# Fitting a helical minibinder to a hydrophobic surface with a charged rim

A binder at this site must cover a hydrophobic surface while accommodating the charges around it. Burying nonpolar side chains is generally favorable, but stripping water from a charged group is costly unless a partner takes its place. The target is CIC11C00000002509 from [Candida] intermedia, and the design is a 74-residue minibinder.

Target sequence: MDAASVRVNSTTLREFAGRIVRVVGKVESFDGASELARLNAGGPVDVLVPPGSHLEEGKIYEIIGKASVSDFKINAYSMLEVSDNTNLDVANKLATYVQKVPELFYST

Starting binder sequence: MKKVKTLEELIKEFIEFIRKSEFKPEVIRPYRRFIKIIKEEINPEEEELARLMIEDIKKKASRFASINAKKKRR

The predicted pose of the binder on its target:
């Protein structure tokens, strides 16, 4: 289901546990053994990538996945590398402001 | 010379886009609230943020416009 994903950052993610979320962040680390990436999106965000996938440290990605209700890790199903010039401050603010008009950003 | 659109220009274009979509008044209310937030809460120098928000909403509004066009029979 690729209906409206909820734009989140580190500070808003918990409120959308169990939902399909979209986050833009810079990869700070990737552990291939556990397939776990730590991104910076206004703070730490943990992303589990599909088996056999990897995220490059220092690169910026747009991640779409399901936020876990138990540990708030994002089980990613879409990972798109975006330009290194992407404005992370804007992306973080976007995640905050979309909460003010949920009927336009989150509705079906 | 390439120009960067100002926040005011972006808002004006978005309002015209919504007007051309011919949404019913009750459908327009959330869009008016969004425009108010853009004008009042977003720094005028953050045109990139406003552009991204408008682009997201335009995608969704285009789906509504398509649905409204199918229902708009005369």
């Amino acid at each position: 289901m690729d209906a409206a994903s909820v734009r989140v950052n580190s500070t808003t993610l918990r409120e959308f546990a169990g939902r399909i979320v979209r986050v833009v962040g810079k990869v700070e680390s990737f552990d291939g053994a556990s397939e776990l990436a730590r991104l910076n999106a206004g703070g730490p965000v943990d992303v589990l990538v599909p088996p056999g996938s990897h995220l490059e440290e220092g690169k910026i990605y747009e991640i779409i996945g399901k936020a876990s209700v138990s540990d708030f890790k994002i089980n990613a199903y879409s990972m798109l590398e975006v330009s290194d010039n992407t404005n992370l401050d804007v992306a973080n603010k976007l995640a905050t402001y979309v909460q003010k008009v949920p009927e336009l950003f989150y509705s079906t | 010379m390439k120009k960067v659109k100002t926040l005011e220009e972006l808002i004006k274009e978005f309002i015209e886009f919504i007007r051309k979509s011919e949404f019913k008044p009750e459908v327009i209310r959330p869009y008016r609230r969004f425009i108010k937030i853009i004008k009042e809460e977003i720094n005028p120098e953050e045109e990139e943020l406003a552009r991204l928000m408008i682009e997201d909403i335009k995608k969704k509004a285009s789906r509504f416009a398509s649905i409204n066009a199918k229902k708009k029979r005369r």

The target presents Val90, Leu94, Tyr97, Val101, Leu104 and Phe105 along a largely helical stretch, bordered by Arg7, Lys93, Lys100 and Glu103. The starting binder meets it with helices 2 and 3 and the loop between them. All structures and binding outcomes here are computer predictions, with each outcome based on a model's rating of the interface. Every mutation is made in the binder, on the running best.

## 1. Glu47Ala and Asp56Glu

With Glu47Ala and Asp56Glu, both in helix 3, the design is predicted to bind more tightly. Position 47 has no lasting contact with the target in either form. Asp56 forms a salt bridge with target Arg7 and lies against target Phe105, while Glu56 keeps both interactions and also packs along Arg7. The extra methylene plausibly improves its reach, although the two mutations are not tested apart. Both are carried forward.

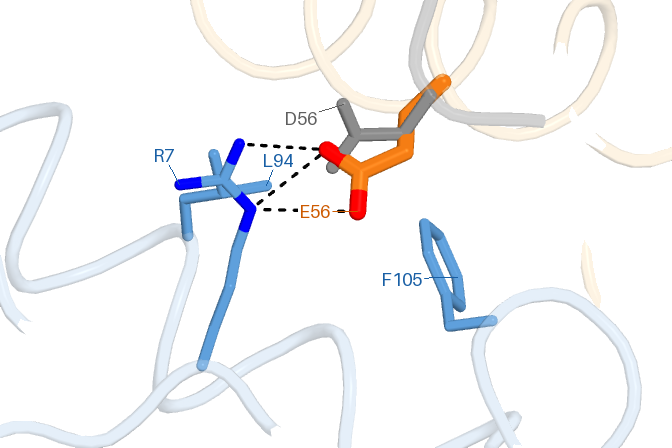
Asp56Glu beside target Arg7, Leu94 and Phe105, with the old side chain in gray, the new one in orange and target residues in blue. These views use one predicted model apiece and draw its polar contacts as dashes; the text follows the consensus of the predictions, so the two can differ.

## 2. Ile15Glu

Ile15Glu leaves predicted affinity essentially unchanged. The position lies in helix 1, and neither residue engages the target, which probably explains why exchanging a hydrocarbon for a charge matters so little to the interface. The running best keeps Ile15.

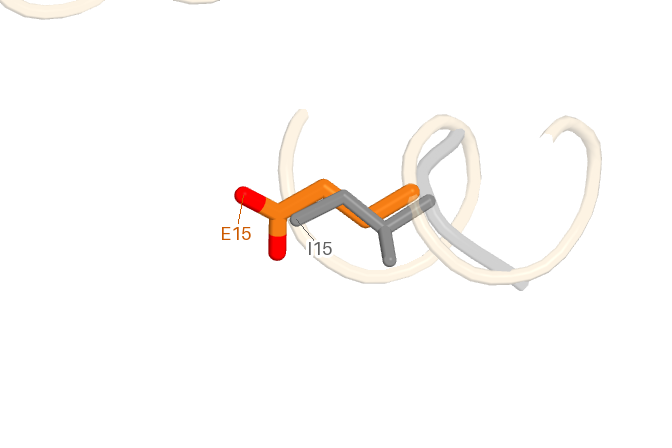
Ile15Glu, with no target residue near enough to be drawn.

## 3. Ile37Arg and Glu56Asp

Combining Ile37Arg with Glu56Asp makes predicted affinity fall sharply, and no reliable bound arrangement emerges. In the running best, Ile37 of helix 2 rests against target Tyr97 and Lys100. Arginine would bring a positive charge close to that lysine, while Asp56 would shorten the reach toward target Arg7. Since the starting design accommodates Asp56, Arg37 is the likelier cause, though this is an inference. Neither mutation is kept.

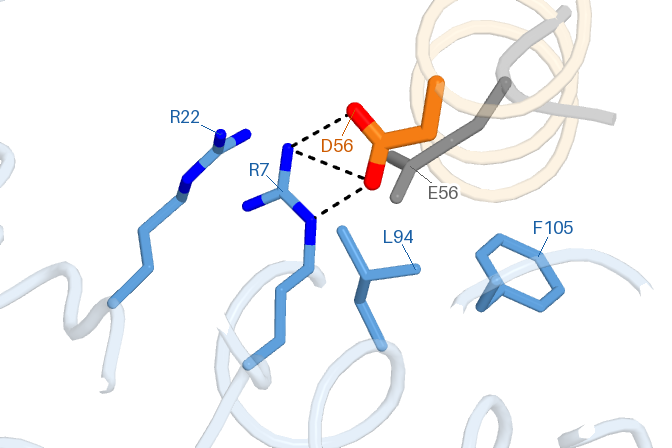
Glu56Asp with target Arg7, Arg22, Leu94 and Phe105.

## 4. Pro30Asn and Ile42Tyr

The variant carrying Pro30Asn and Ile42Tyr scores far below the running best and is discarded. Its placement on the target is uncertain, so only the old contacts offer guidance: Pro30 in helix 2 touches target Glu103 and Leu104, and Ile42 in the loop touches target Tyr97. A polar amide may cover the leucine poorly, or a bulky ring may crowd Tyr97.

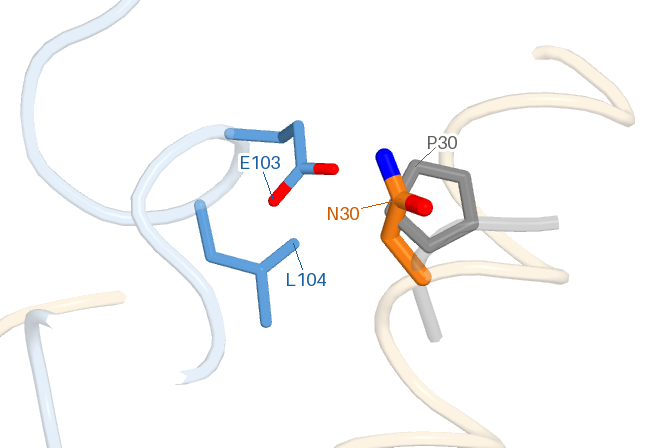
Pro30Asn next to target Glu103 and Leu104.

## 5. Met53Leu

Met53Leu is expected to help binding and joins the running best. Both side chains project from helix 3 onto target Leu94, Tyr97 and Phe105, at the center of the hydrophobic surface. Because the partners stay the same, the gain probably reflects the quality of the fit. Leucine is branched and has fewer rotatable bonds than methionine, so it may fill this space while giving up less conformational freedom.

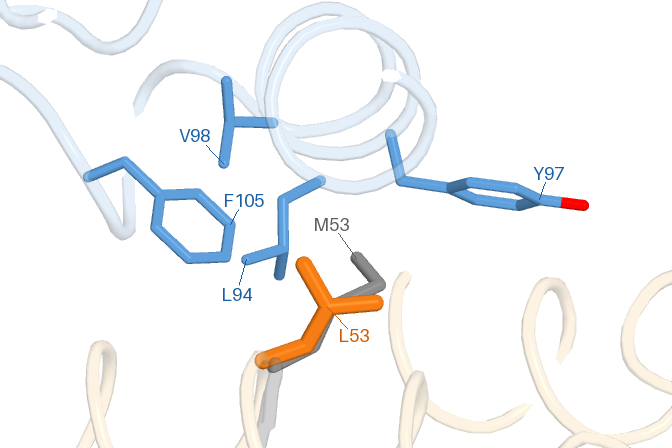
Met53Leu among target Leu94, Tyr97, Val98 and Phe105.

## 6. Pro30Ile and Arg63Lys

Together, Pro30Ile and Arg63Lys underperform in silico. Ile30 retains proline's contacts with target Glu103 and Leu104, whereas Lys63 in helix 3 loses the contact that arginine makes with target Ala3. Binder Arg33 gains a hydrogen bond to the backbone of target Lys100, without offsetting the decline. Either the lost contact or an awkward fit of the β-branched isoleucine could be responsible, and both mutations are dropped.

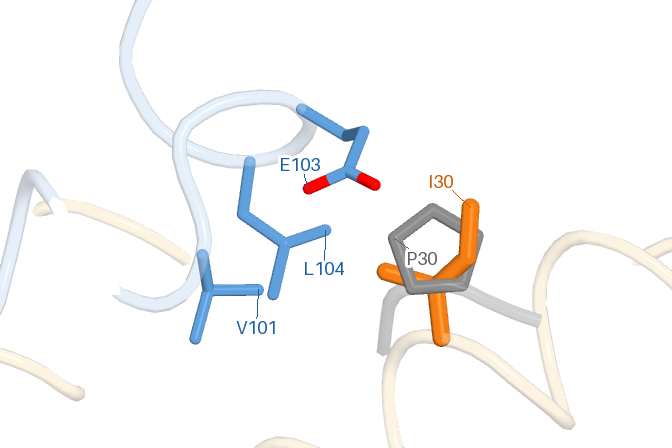
Pro30Ile near target Val101, Glu103 and Leu104.

## 7. Glu46Met and Leu53Ala

With Glu46Met and Leu53Ala, the design is predicted to bind far more weakly. In the loop, Met46 trades a salt bridge to target Lys93 for packing against that lysine and target Val90. Ala53 still reaches target Phe105 but no longer meets Leu94 or Tyr97. Binder Leu52 and Lys60 also lose their packing against target Leu94 and Phe105, respectively, although binder Leu49 picks up target Val90. An underfilled center and a missing charge pair are both plausible costs, and the running best stands.

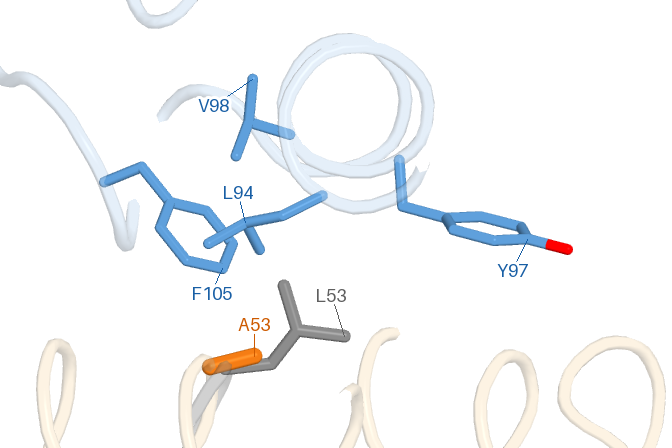
Leu53Ala facing target Leu94, Tyr97, Val98 and Phe105.

## 8. Lys39Arg

Lys39Arg scores about level with the running best and is not adopted. Although position 39 belongs to helix 2, neither side chain makes a persistent contact with the target, and the positive charge is conserved. The interface therefore appears to have little to gain or lose.

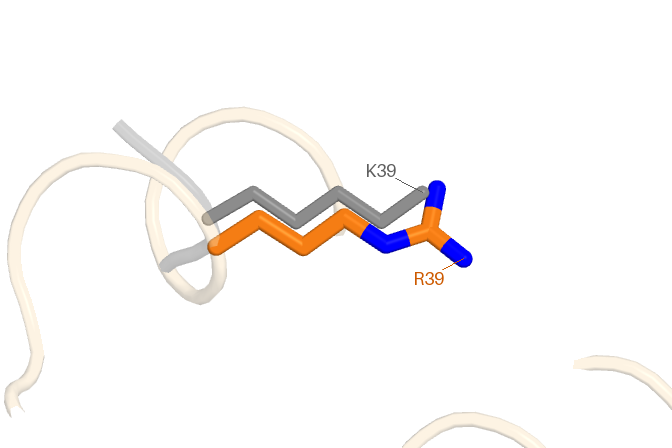
Lys39Arg, with no target residue close enough to appear.

## 9. Leu53Ile and Lys60Glu

Predicted affinity falls with Leu53Ile and Lys60Glu, so neither is retained. Ile53 keeps target Tyr97 but exchanges Leu94 and Phe105 for Val90 and Lys93. Further along helix 3, Glu60 forms a salt bridge with target Arg7, giving up lysine's packing against target Phe105 and its hydrogen bond to that residue's backbone.

The effects spread across the interface. Target Tyr97 now packs with binder Phe34 and Ile38 in place of Glu41 and Ile42, binder Phe34 leaves target Val101, and binder Arg33 bonds to the backbone of target Lys100. This pattern suggests that the binder shifts to a less favorable position, despite the new salt bridge.

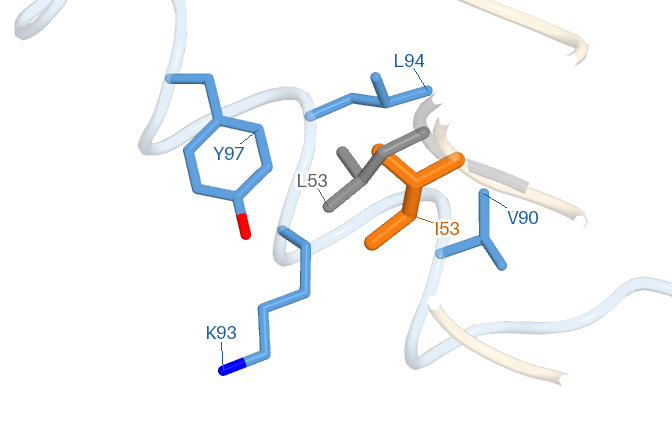
Leu53Ile with target Val90, Lys93, Leu94 and Tyr97, the old binder overlaid on the new pose.

## 10. Pro30Trp and Phe34Tyr

Pro30Trp with Phe34Tyr is expected to hurt binding severely, and the pair is rejected. The variant cannot be placed on the target with confidence. In the running best, Phe34 of helix 2 covers target Val101 and Leu104, a turn away from where Pro30 meets target Glu103 and Leu104. Tryptophan may be too bulky here, and the tyrosine hydroxyl may be buried without a partner, but their effects cannot be separated.

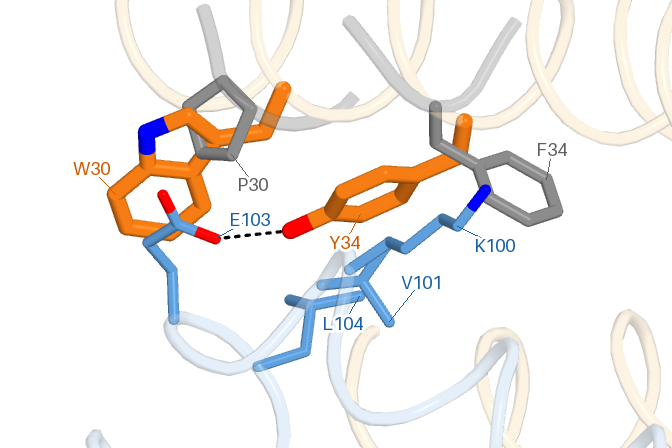
Phe34Tyr and Pro30Trp with target Lys100, Val101, Glu103 and Leu104.

## 11. Leu52Ala and Ser66Lys

Leu52Ala and Ser66Lys, both in helix 3, give a design that scores below the running best. Position 52 touches target Leu94 before and after, and position 66 stays out of regular contact, so the contacts alone do not explain the decline. Alanine may simply bury less of Leu94. The running best retains Leu52 and Ser66.

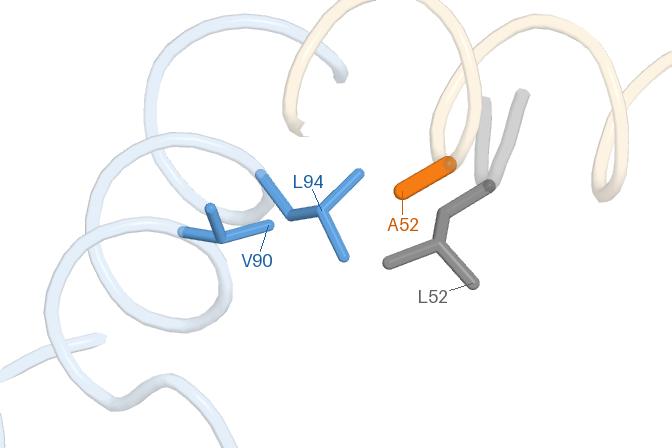
Leu52Ala beside target Val90 and Leu94.

## 12. Pro30Leu, Arg33Glu and Lys60Asn

The combination of Pro30Leu, Arg33Glu and Lys60Asn outperforms the running best in silico, and all three are carried forward. Leu30 keeps target Glu103 and Leu104 and adds Val101. In the same helix, Glu33 loses arginine's salt bridge to target Glu103 and also lies against Val101, which binder Phe34 no longer touches.

Asn60 hydrogen-bonds to the backbone of target Leu104 as well as Phe105. Wider nonpolar coverage by leucine and a short amide suited to exposed backbone are both reasonable explanations, but no single mutation can be credited.

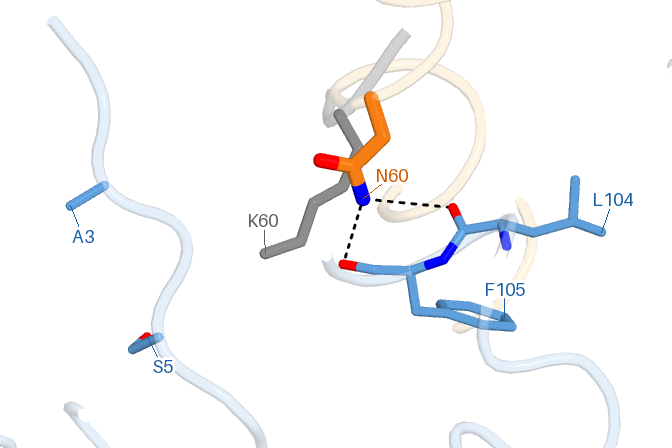
Lys60Asn with target Ala3, Ser5, Leu104 and Phe105.

## 13. Ile42Met and Asn60Trp

Introducing Ile42Met and Asn60Trp causes a large fall in predicted affinity. Met42 preserves the contact with target Tyr97. Trp60, however, loses asparagine's backbone hydrogen bonds and only grazes target Ala3 and the stretch from Leu104 to Ser107. The large ring seems to find no pocket to compensate for those bonds, although methionine may also contribute. Neither mutation is kept.

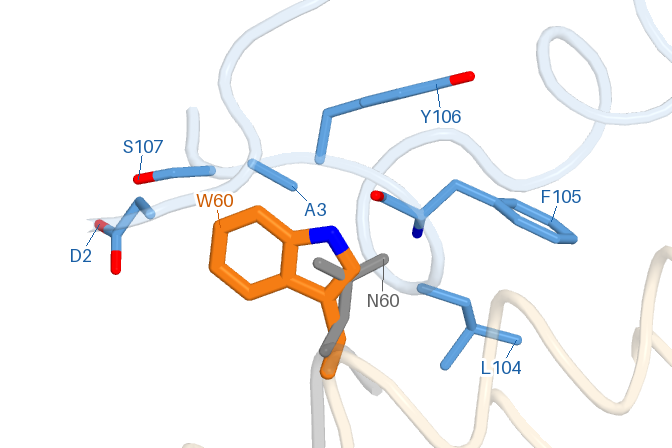
Asn60Trp amid target Asp2, Ala3, Leu104, Phe105, Tyr106 and Ser107.

## 14. Phe34Leu, Ile42Met and Glu46Thr

Phe34Leu, Ile42Met and Glu46Thr together underperform by a wide margin in silico, leaving the running best unchanged. The modelled complex is too uncertain to interpret. Beforehand, Phe34 covers target Leu104 and Phe105, Ile42 meets target Tyr97, and Glu46 pairs with target Lys93 while lying near the like-charged Asp89. Threonine would ease that repulsion but forfeit the salt bridge, and leucine would offer less surface than the aromatic ring. Any of the three mutations could contribute.

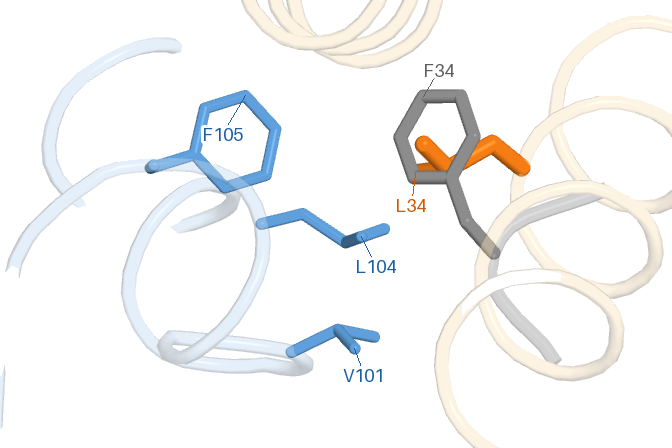
Phe34Leu with target Val101, Leu104 and Phe105, the variant superimposed on the earlier design's pose.

## 15. Arg63Asn

Arg63Asn is predicted to bind about as tightly as the running best, which keeps its arginine. Arg63 donates a hydrogen bond to the backbone of target Glu103, whereas Asn63 instead touches target Met1. The two interactions may be of similar value, or both may count for little at the edge of the site.

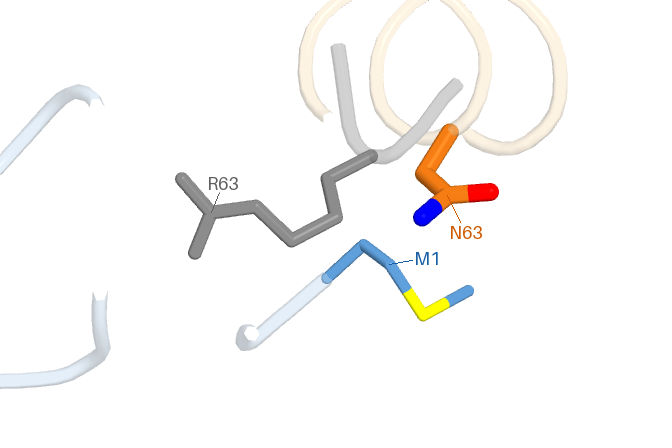
Arg63Asn near target Met1, the old binder overlaid on the new pose.

## 16. Glu33Arg and Phe64Val

Predicted affinity rises with Glu33Arg and Phe64Val, and both enter the running best. The restored Arg33 lies against target Val101, as glutamate does, without recovering its original salt bridge. In helix 3, Phe64 only brushes target Glu103 and Leu104, while the smaller Val64 settles against Leu104. Binder Arg63 gains contact with target Tyr106, and binder Asn60 loses its bond to the backbone of target Leu104. Valine may let the helix sit more snugly, and removing a negative charge near target Glu103 may also help.

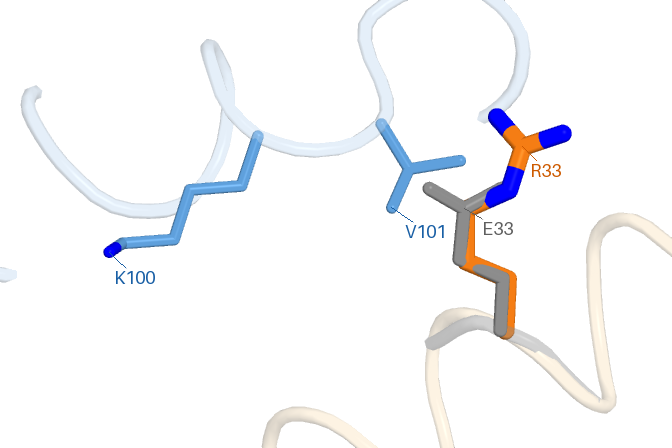
Glu33Arg beside target Lys100 and Val101.

## 17. Phe34Asp and Glu41Trp

The design with Phe34Asp and Glu41Trp scores far below the running best and yields no dependable binding geometry. Aspartate would put a charge where Phe34 covers target Leu104 and Phe105. At the end of helix 2, tryptophan would remove the Glu41 carboxylate, which hydrogen-bonds to target Tyr97 and forms a salt bridge with target Lys100. Either change could be disruptive, and both are discarded.

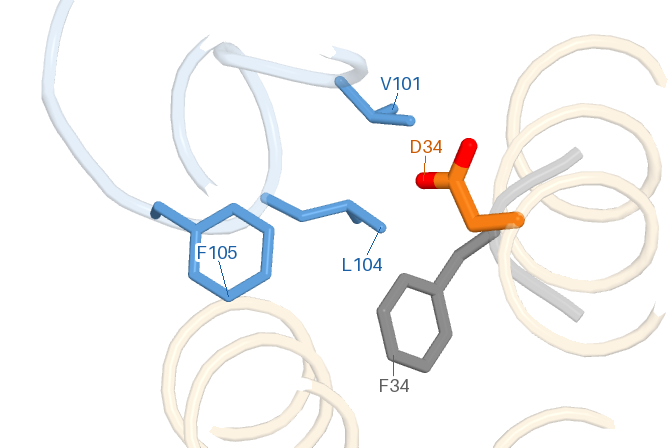
Phe34Asp with target Val101, Leu104 and Phe105, the variant superimposed on the earlier design's pose.

## The final design and what the target favors

The overall best is the design from trial 16, which is predicted to bind far more tightly than the start and has a confidently modelled interface. It carries Pro30Leu, Glu47Ala, Met53Leu, Asp56Glu, Lys60Asn and Phe64Val, with position 33 back to arginine.

Final binder sequence: MKKVKTLEELIKEFIEFIRKSEFKPEVIRLYRRFIKIIKEEINPEEAELARLLIEEIKKNASRVASINAKKKRR

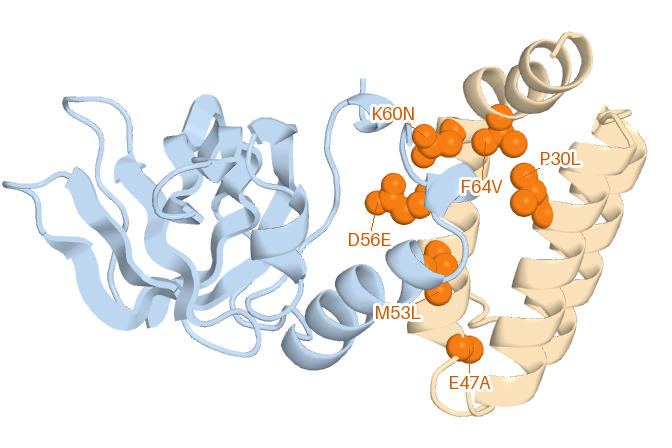
The final complex, with the target in pale blue, the binder in pale orange and side chains that differ from the start as orange spheres.

The predictions favor a closely fitted hydrophobic center. The clearest preference is for leucine at binder position 53, against target Leu94, Tyr97 and Phe105, since this is the only gain traced to a single mutation. Binder Ile37, Ile42, Leu49 and Leu52 extend that coverage along the target helix. Binder Phe34 and Ile57 cover target Leu104 and Phe105, supported at Leu104 by binder Leu30, Tyr31 and Val64. Some of these residues are never varied, so their roles rest on modelled contacts alone.

Around the rim, the predictions favor glutamates at binder positions 41, 46 and 56, paired respectively with target Lys100, Lys93 and Arg7. Binder position 60 appears suited to a compact hydrogen-bond donor, such as asparagine, facing the backbone of target Phe105. Binder positions 15, 39 and 63 each tolerate the substitution tested there alone.

The changes to avoid are inferred from combined mutations and are therefore less certain. They include shrinking Leu52 or Leu53, placing a β-branched residue at 53, replacing Phe34 with a smaller or more polar residue, adding a positive charge at 37, and putting tryptophan at 30, 41 or 60. Overall, the predictions favor nonpolar side chains sized to the surface they cover, bordered by polar groups that each reach a partner.